How can a small helical protein cover exposed hydrophobic side chains on a set of strands while also satisfying the charged, mostly acidic loops around them? That is the problem posed by this site on a YmaF family protein from Sporomusaceae. Every structure and binding outcome here is computed rather than measured.

Target: MSEEERQPYTEPAHDDIKHNHAFITIADVARDHQHGILGTTGPAIYIRDSHIHRIHVRTTSDPKGGPVHWHVVEETTGPAIELSGEEHTHQFCGKTSVDLGHKHEFNSTTDTAPDQDKSDYYDEKYDQE

Starting 63-residue minibinder: QKYDLIELFIQFIEYLVENPDLSSRERKKLVKTLKRFFKSRGGENSEEVYDKFIQMFKENFNF

The predicted pose of the binder on its target:
């Protein structure tokens, strides 16, 4: 990471990083079935000295509980949770939309993203198998 | 009450189709997250299923 040039005035005492997070979880059982939830979050939304992300996806379809159906997940994550190694994650929890008379709960964390905007070159370590 | 992990792969494909504006980097990150999830939830047999579907995916997408 090259550094910085100068910033003659660092306004907010924070680093605004342009990123999102991948996430995958399985929602809780309701009506004897459950759905997967996966996707990528929207961009960071900065609040005070941290940030949050929006999640808006549909779940996997599931034929077991009657007709084939899915639910919508529309939520906001919690603030960044710092991890060692200059990375962070976010919690997300809530309930799906109500469809066919039921909903599912979920409580999980996103995959990590770097704390600093490292441009695109940082992705090489995520290409490992 | 086991969740069928193949459904996550199907949803991954549908998610890519529904979100064509994802960058290559975002797609790769989701693939790596999916791979880690399969490994953590299903052990060795889940990795075989994942590898088979990834092979099929590479035939149909630029990855």
């Amino acid at each position: 990471m090259s550094e910085e040039e100068r910033q003659p005035y660092t306004e907010p005492a924070h680093d605004d990083i342009k990123h999102n997070h991948a996430f995958i979880t399985i929602a809780d059982v309701a009506r004897d079935h459950q759905h997967g939830i996966l996707g990528t979050t929207g961009p960071a939304i900065y609040i005070r000295d941290s940030h949050i992300h929006r999640i808006h996806v549909r779940t996997t379809s599931d034929p077991k509980g009657g007709p084939v159906h899915w639910h919508v997940v529309e939520e906001t994550t919690g603030p960044a949770i710092e991890l060692s190694g200059e990375e962070h994650t976010h919690q997300f929890c809530g309930k799906t939309s109500v469809d066919l008379g039921h909903k599912h709960e979920f409580n999980s964390t996103t995959d990590t993203a770097p704390d600093q905007d490292k441009s695109d070159y940082y992705d090489e370590k995520y290409d490992q198998e | 009450q086991k969740y069928d992990l193949i459904e996550l792969f199907i949803q991954f494909i549908e998610y890519l189709v529904e979100n064509p504006d994802l960058s290559s980097r975002e797609r790769k990150k989701l693939v790596k997250t999916l791979k880690r999830f399969f490994k953590s939830r299903g052990g060795e047999n889940s990795e075989e299923v994942y590898d088979k579907f990834i092979q099929m995916f590479k035939e149909n997408f630029n990855f």

Initially, the binder's first two helices lie across target Ile24, Ile26 and Leu38, with salt bridges to target Arg58 and Asp111 alongside. Each step modifies the working design, meaning the best so far, and is judged against it.

Problem 1. What does L8I+K29R do to the starting design?

Solution. The pair is computed to be favorable and is carried forward. In helix 1, Leu8 touches target Ile24, Ile26 and Gly36, whereas the beta-branched Ile8 keeps only Ile26. Binder position 29, in helix 2, only grazes the target either way. The benefit may be indirect, since binder Lys2 gains a salt bridge to target Asp32 and contact with His33, but neither change can be credited alone.

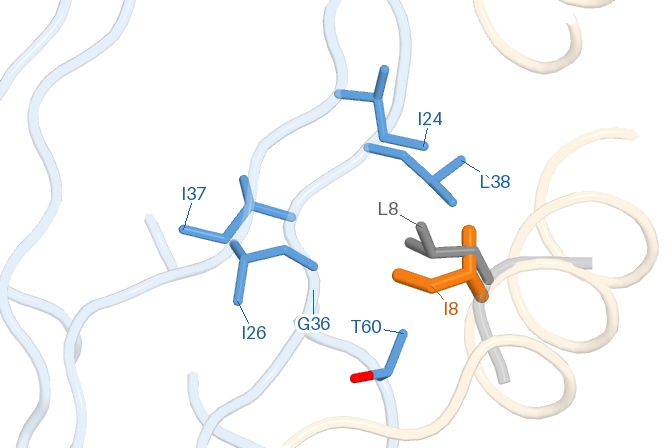
L8I (old side chain gray, new orange) near target Ile24, Ile26 and Gly36 (blue). In every panel, a dashed line is a polar contact in that particular model; the text goes by what most predictions agree on, which may be fewer bonds.

Problem 2. How does the new working design respond to L22N+R36K?

Solution. This step is computed to be strongly unfavorable. Binder loop position 22 still brushes target Thr40, and Lys36 in helix 2 preserves the arginine's salt bridge to target Asp111. These local contacts do not explain the result, although binder Lys2 loses its hold on target Asp32 and His33.

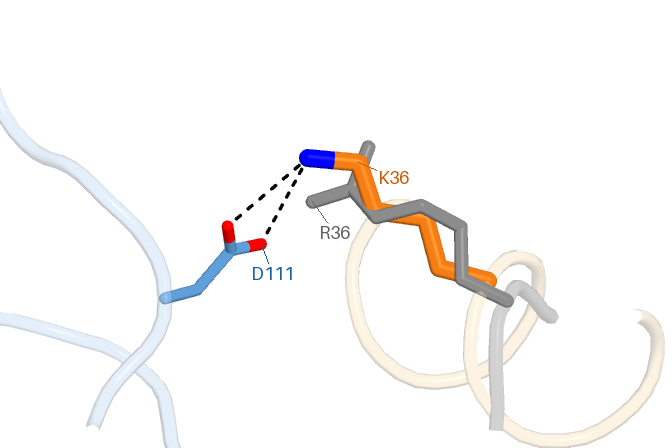
R36K beside target Asp111.

Problem 3. What follows from the hydrophobic exchanges L22F+L30V+F37L?

Solution. Together they are computed to be strongly unfavorable. Binder Phe22 reaches target Gly39, which Val30 touches as Leu30 does. In helix 2, however, Phe37 covers target Ile24 and Ile26, while Leu37 scarcely reaches Ile24. The binder shifts, plausibly in part because a broad ring no longer rests on that patch.

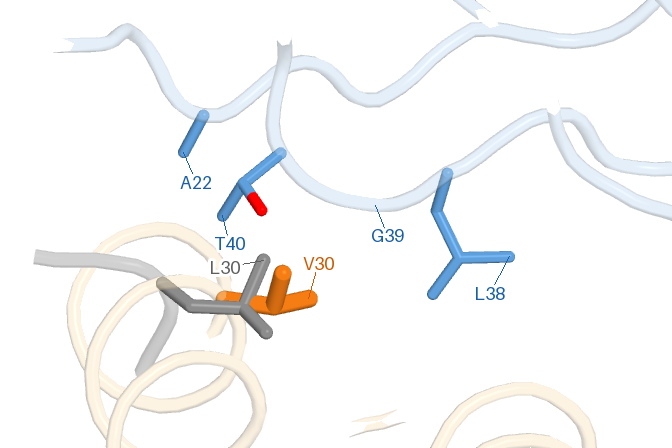
L30V near target Ala22, Leu38, Gly39 and Thr40.

Problem 4. What happens when Y3I+F37M replaces two aromatic residues?

Solution. The effect is computed to be roughly neutral, and the working design stays. Binder loop position 3 gives up target Ile26 and Gln34, and Met37 keeps only Ile24. The binder repositions so that its Glu7 and Gln11 meet target Ile26, which may compensate.

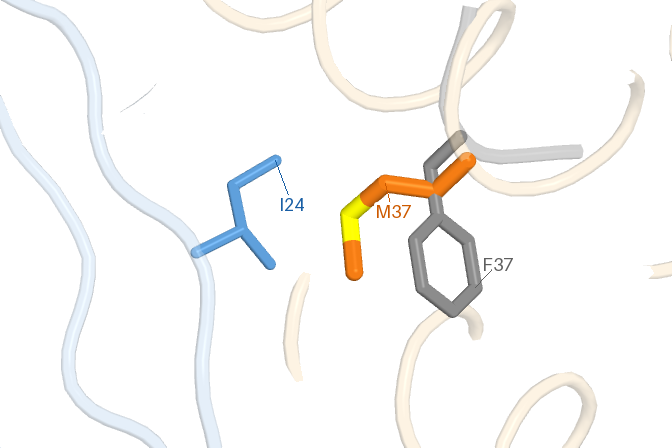
F37M by target Ile24, with the old binder laid onto the new pose.

Problem 5. How does K2V+E14N+L30I fare?

Solution. It is computed to be unfavorable. Lys2, in the binder's opening loop, pairs with target Asp32 and makes backbone hydrogen bonds with Gln34; uncharged Val2 instead lies against target Ile26 as the binder moves. Binder Asn14 loses a glancing contact with target Arg58. Binder Ile30 adds target Leu38 and Thr40, apparently too little to offset the losses.

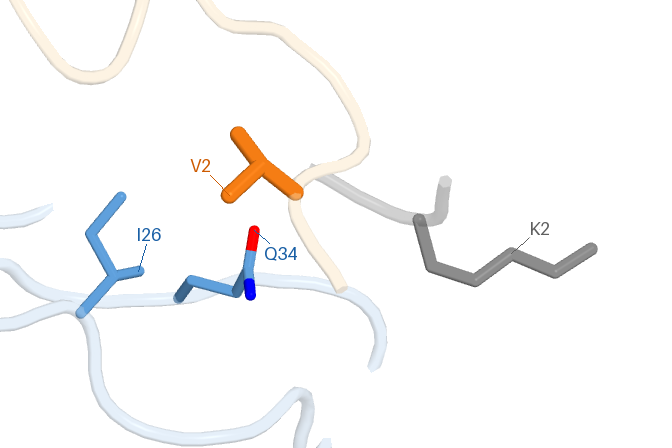
K2V near target Ile26 and Gln34, with the old binder overlaid on the new pose.

Problem 6. K2R+E7D+K32R preserves every charge. What is its effect?

Solution. The combination is computed to be favorable and joins the working design. Binder Arg2 keeps the lysine's contacts. Asp7, in helix 1, settles against target Thr60 despite the like charge of nearby Asp62. In helix 2, where Lys32 has no stable partner, Arg32 forms a salt bridge with target Asp111 and rests on Tyr126. A flat, charged guanidinium group suits both roles and may explain the gain, though the step does not isolate it.

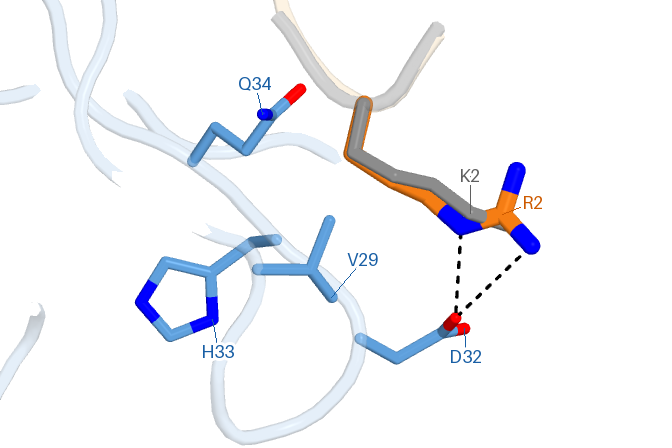
K2R with target Val29, Asp32, His33 and Gln34.

Problem 7. What does Q1N+F37M+V49D do to this updated design?

Solution. These changes are computed to be unfavorable. The binder's first residue remains marginal, and position 49 in helix 3 has no lasting target contact. Met37 loses target Ile26, the binder shifts, and its Arg2 leaves target Val29 and Asp32. Those losses are a plausible cause.

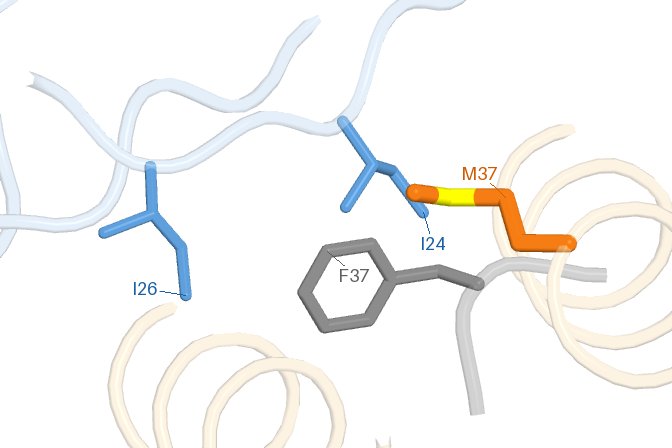
F37M beside target Ile24 and Ile26.

Problem 8. What is the outcome of Q1N+Y3M+G43M?

Solution. This set is computed to be unfavorable. Binder Tyr3 lies against target Ile26 and Gln34, whereas Met3, like Asn1, merely skims target Lys64. Position 43 in helix 3 stays out of the interface. The ring may help seat neighboring Arg2, which here loses target Asp32 and His33.

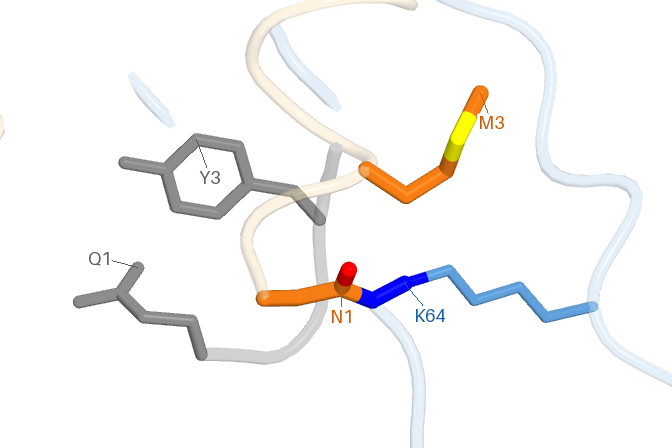
Y3M+Q1N near target Lys64, with the old binder overlaid on the new pose.

Problem 9. How does helix 1 take Q11W+E14Y+Y15N?

Solution. The result is computed to be strongly unfavorable. Binder Gln11 hydrogen-bonds to the backbone of target Arg58, Glu14 pairs with that arginine's charge, and Tyr15 hydrogen-bonds to target Thr40. All these links disappear. In the altered pose, binder Trp11 meets target Gln34, His35 and Pro63, Tyr14 has no steady partner, and Asn15 touches target Leu38 and Thr60. New packing seems a poor substitute for matched polar groups.

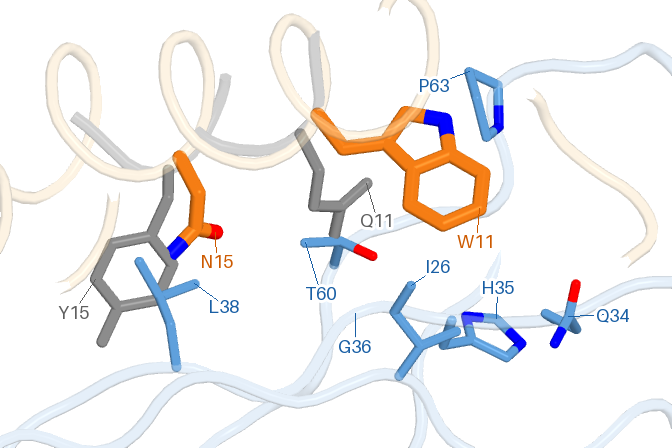
Q11W+Y15N near target Gln34, His35, Leu38, Thr60 and Pro63, with the old binder overlaid on the new pose.

Problem 10. What about Q1N+F37M on its own?

Solution. The pair is computed to be strongly unfavorable. Binder Asn1 finds no partner, Met37 again loses target Ile26, and Arg2 disengages from target Asp32 as the pose changes. Step 7 differs only by V49D and suffers less, a gap the contacts do not explain.

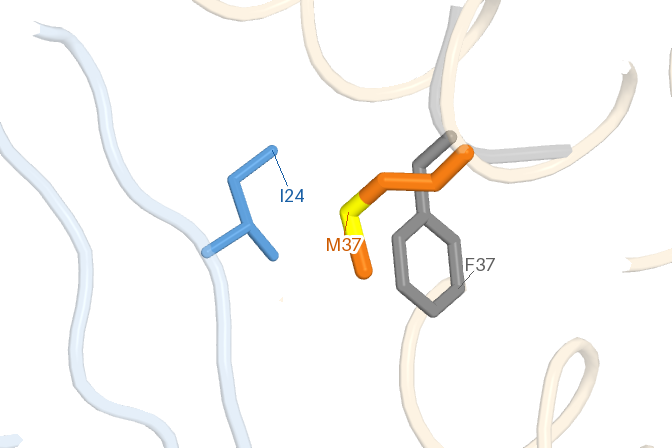
F37M by target Ile24, with the old binder overlaid on the new pose.

Problem 11. Where do the two methionines of Y3M+F37M lead?

Solution. They are computed to be strongly unfavorable. Binder Met3 retains target Ile26 and Gln34 this time, adding a backbone hydrogen bond, but Met37 holds only Ile24. The binder moves and its Arg2 loses target Asp32. Keeping position 3 in contact therefore appears insufficient.

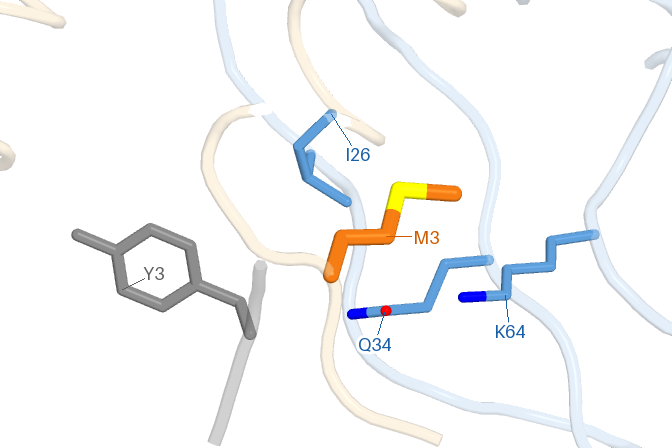
Y3M near target Ile26, Gln34 and Lys64, with the old binder overlaid on the new pose.

Problem 12. What does T33R+F37I do in helix 2?

Solution. This step is computed to be strongly unfavorable. Compact binder Thr33 fits against target Ala22, Phe23 and Ile24 while hydrogen-bonding to Asp111. Arg33 gains a salt bridge to that aspartate but abandons the strand, and binder Ile37 misses target Ile26. The binder shifts, suggesting that the added charge cannot repay the lost fit.

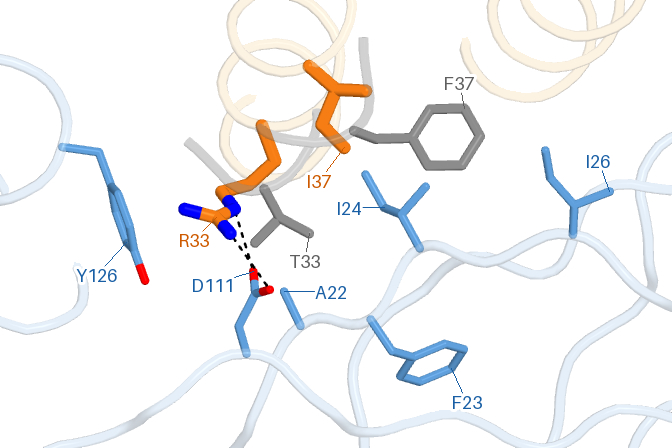
T33R+F37I with target Ala22, Phe23, Ile24, Ile26 and Asp111.

Problem 13. How does E14F+R32H compare with the working design?

Solution. It is computed to be unfavorable. Binder Phe14 cannot form the salt bridge to target Arg58. Binder His32 keeps target Tyr126 and hydrogen-bonds to the Lys125 backbone, but, being mostly neutral, drops the bridge to Asp111. Removing both charge pairs probably contributes to the displaced pose.

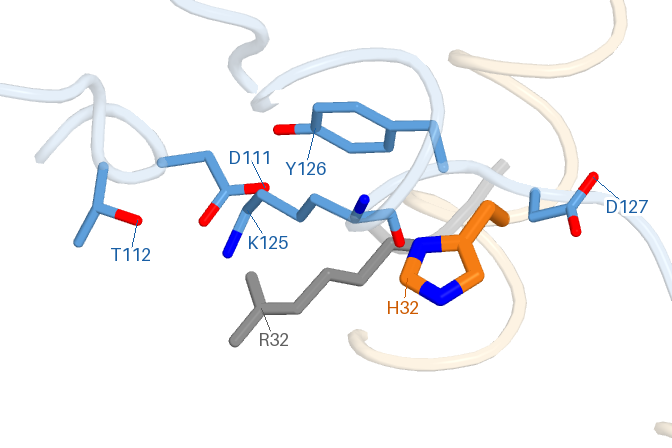
R32H near target Asp111, Lys125 and Tyr126.

Problem 14. What results from D7K+E18Q+L22T?

Solution. The trio is computed to be strongly unfavorable. Binder Lys7 turns a like-charge encounter with target Asp62 into a salt bridge, but leaves Thr60. Binder Gln18 forfeits the bridge to target Arg58, Thr22 loses a faint touch on target Thr40, and Arg2 parts from target Asp32. These losses seem to outweigh the repaired charge mismatch.

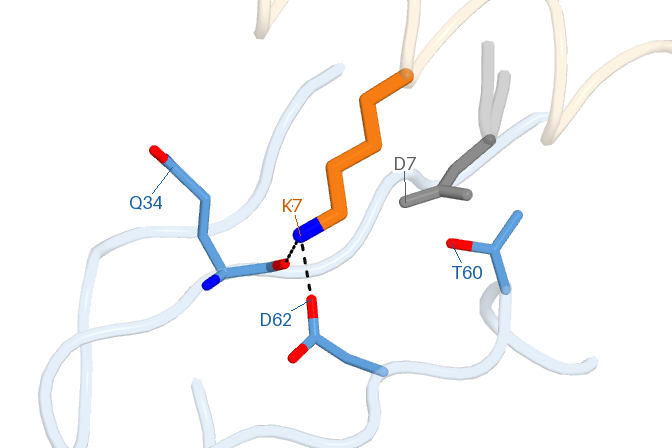
D7K with target Gln34, Thr60 and Asp62.

Problem 15. What is the effect of D7T+F12D in helix 1?

Solution. Together the changes are computed to be strongly unfavorable. Binder Thr7 trades target Thr60 for Pro63, and Asp12 engages target Arg58 and Ser61 in a shifted pose that costs binder Arg2 its salt bridge. Phe12 hardly meets target Leu38, so its ring may mainly support the binder's own fold, a role ill suited to aspartate.

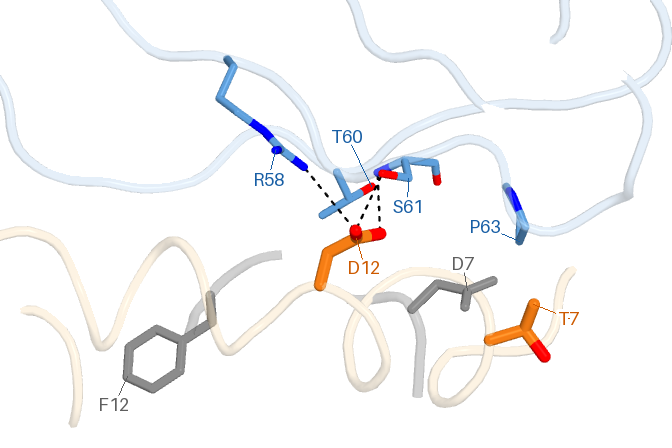
F12D+D7T near target Arg58, Thr60, Ser61 and Pro63, with the old binder overlaid on the new pose.

Problem 16. How does R2Y+K28R+F37M turn out?

Solution. It is computed to be strongly unfavorable. Arg28 in helix 2 maintains the salt bridge to target Asp127, and binder Met37 here reaches target Ile24, Thr25 and Ile26. Binder Tyr2, however, loses all the arginine's contacts, making it the likeliest cause, although binder Glu14 also separates from target Arg58.

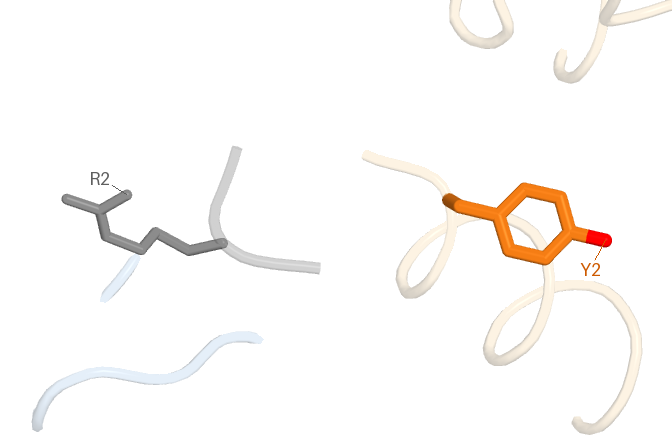
R2Y with the old binder overlaid on the new pose and no target residue close enough to draw.

The best design comes from step 6 and carries K2R+E7D+L8I+K29R+K32R. Relative to the start, it is computed to be strongly favorable, and its interface is predicted with confidence.

Final sequence: QRYDLIDIFIQFIEYLVENPDLSSRERKRLVRTLKRFFKSRGGENSEEVYDKFIQMFKENFNF

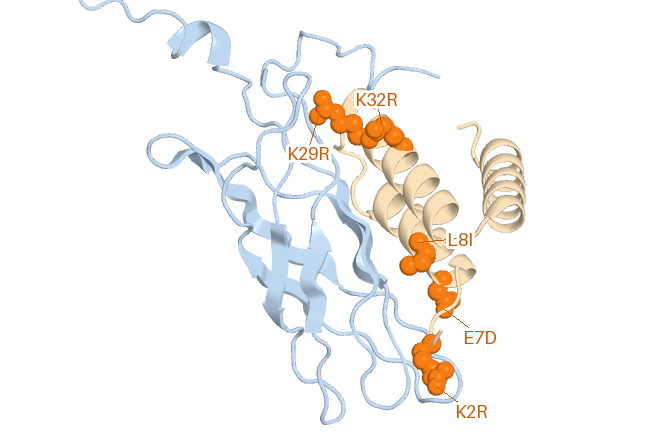
The final complex, with the target pale blue, the binder pale orange and side chains that differ from the start as orange spheres.

The predictions favor a hydrophobic center held by well-matched polar contacts. Binder Tyr3, Ile8, Leu30, Leu34 and Phe37 cover target Ile24, Ile26 and Leu38, with small, hydroxyl-bearing Thr33 alongside. Binder Gln11 and Tyr15 combine packing with hydrogen bonds. Around this center, the preferred binder has a long cation at position 2 for target Asp32, acids at 14 and 18 for target Arg58, and arginines at 32 and 36 for target Asp111.

The predictions argue against neutralizing those charges, enlarging binder position 33 or putting an acid at 12. They also generally favor keeping the rings at 3 and 37, though one replacement of both is neutral. Because every step combines changes, these preferences for individual positions remain inferences.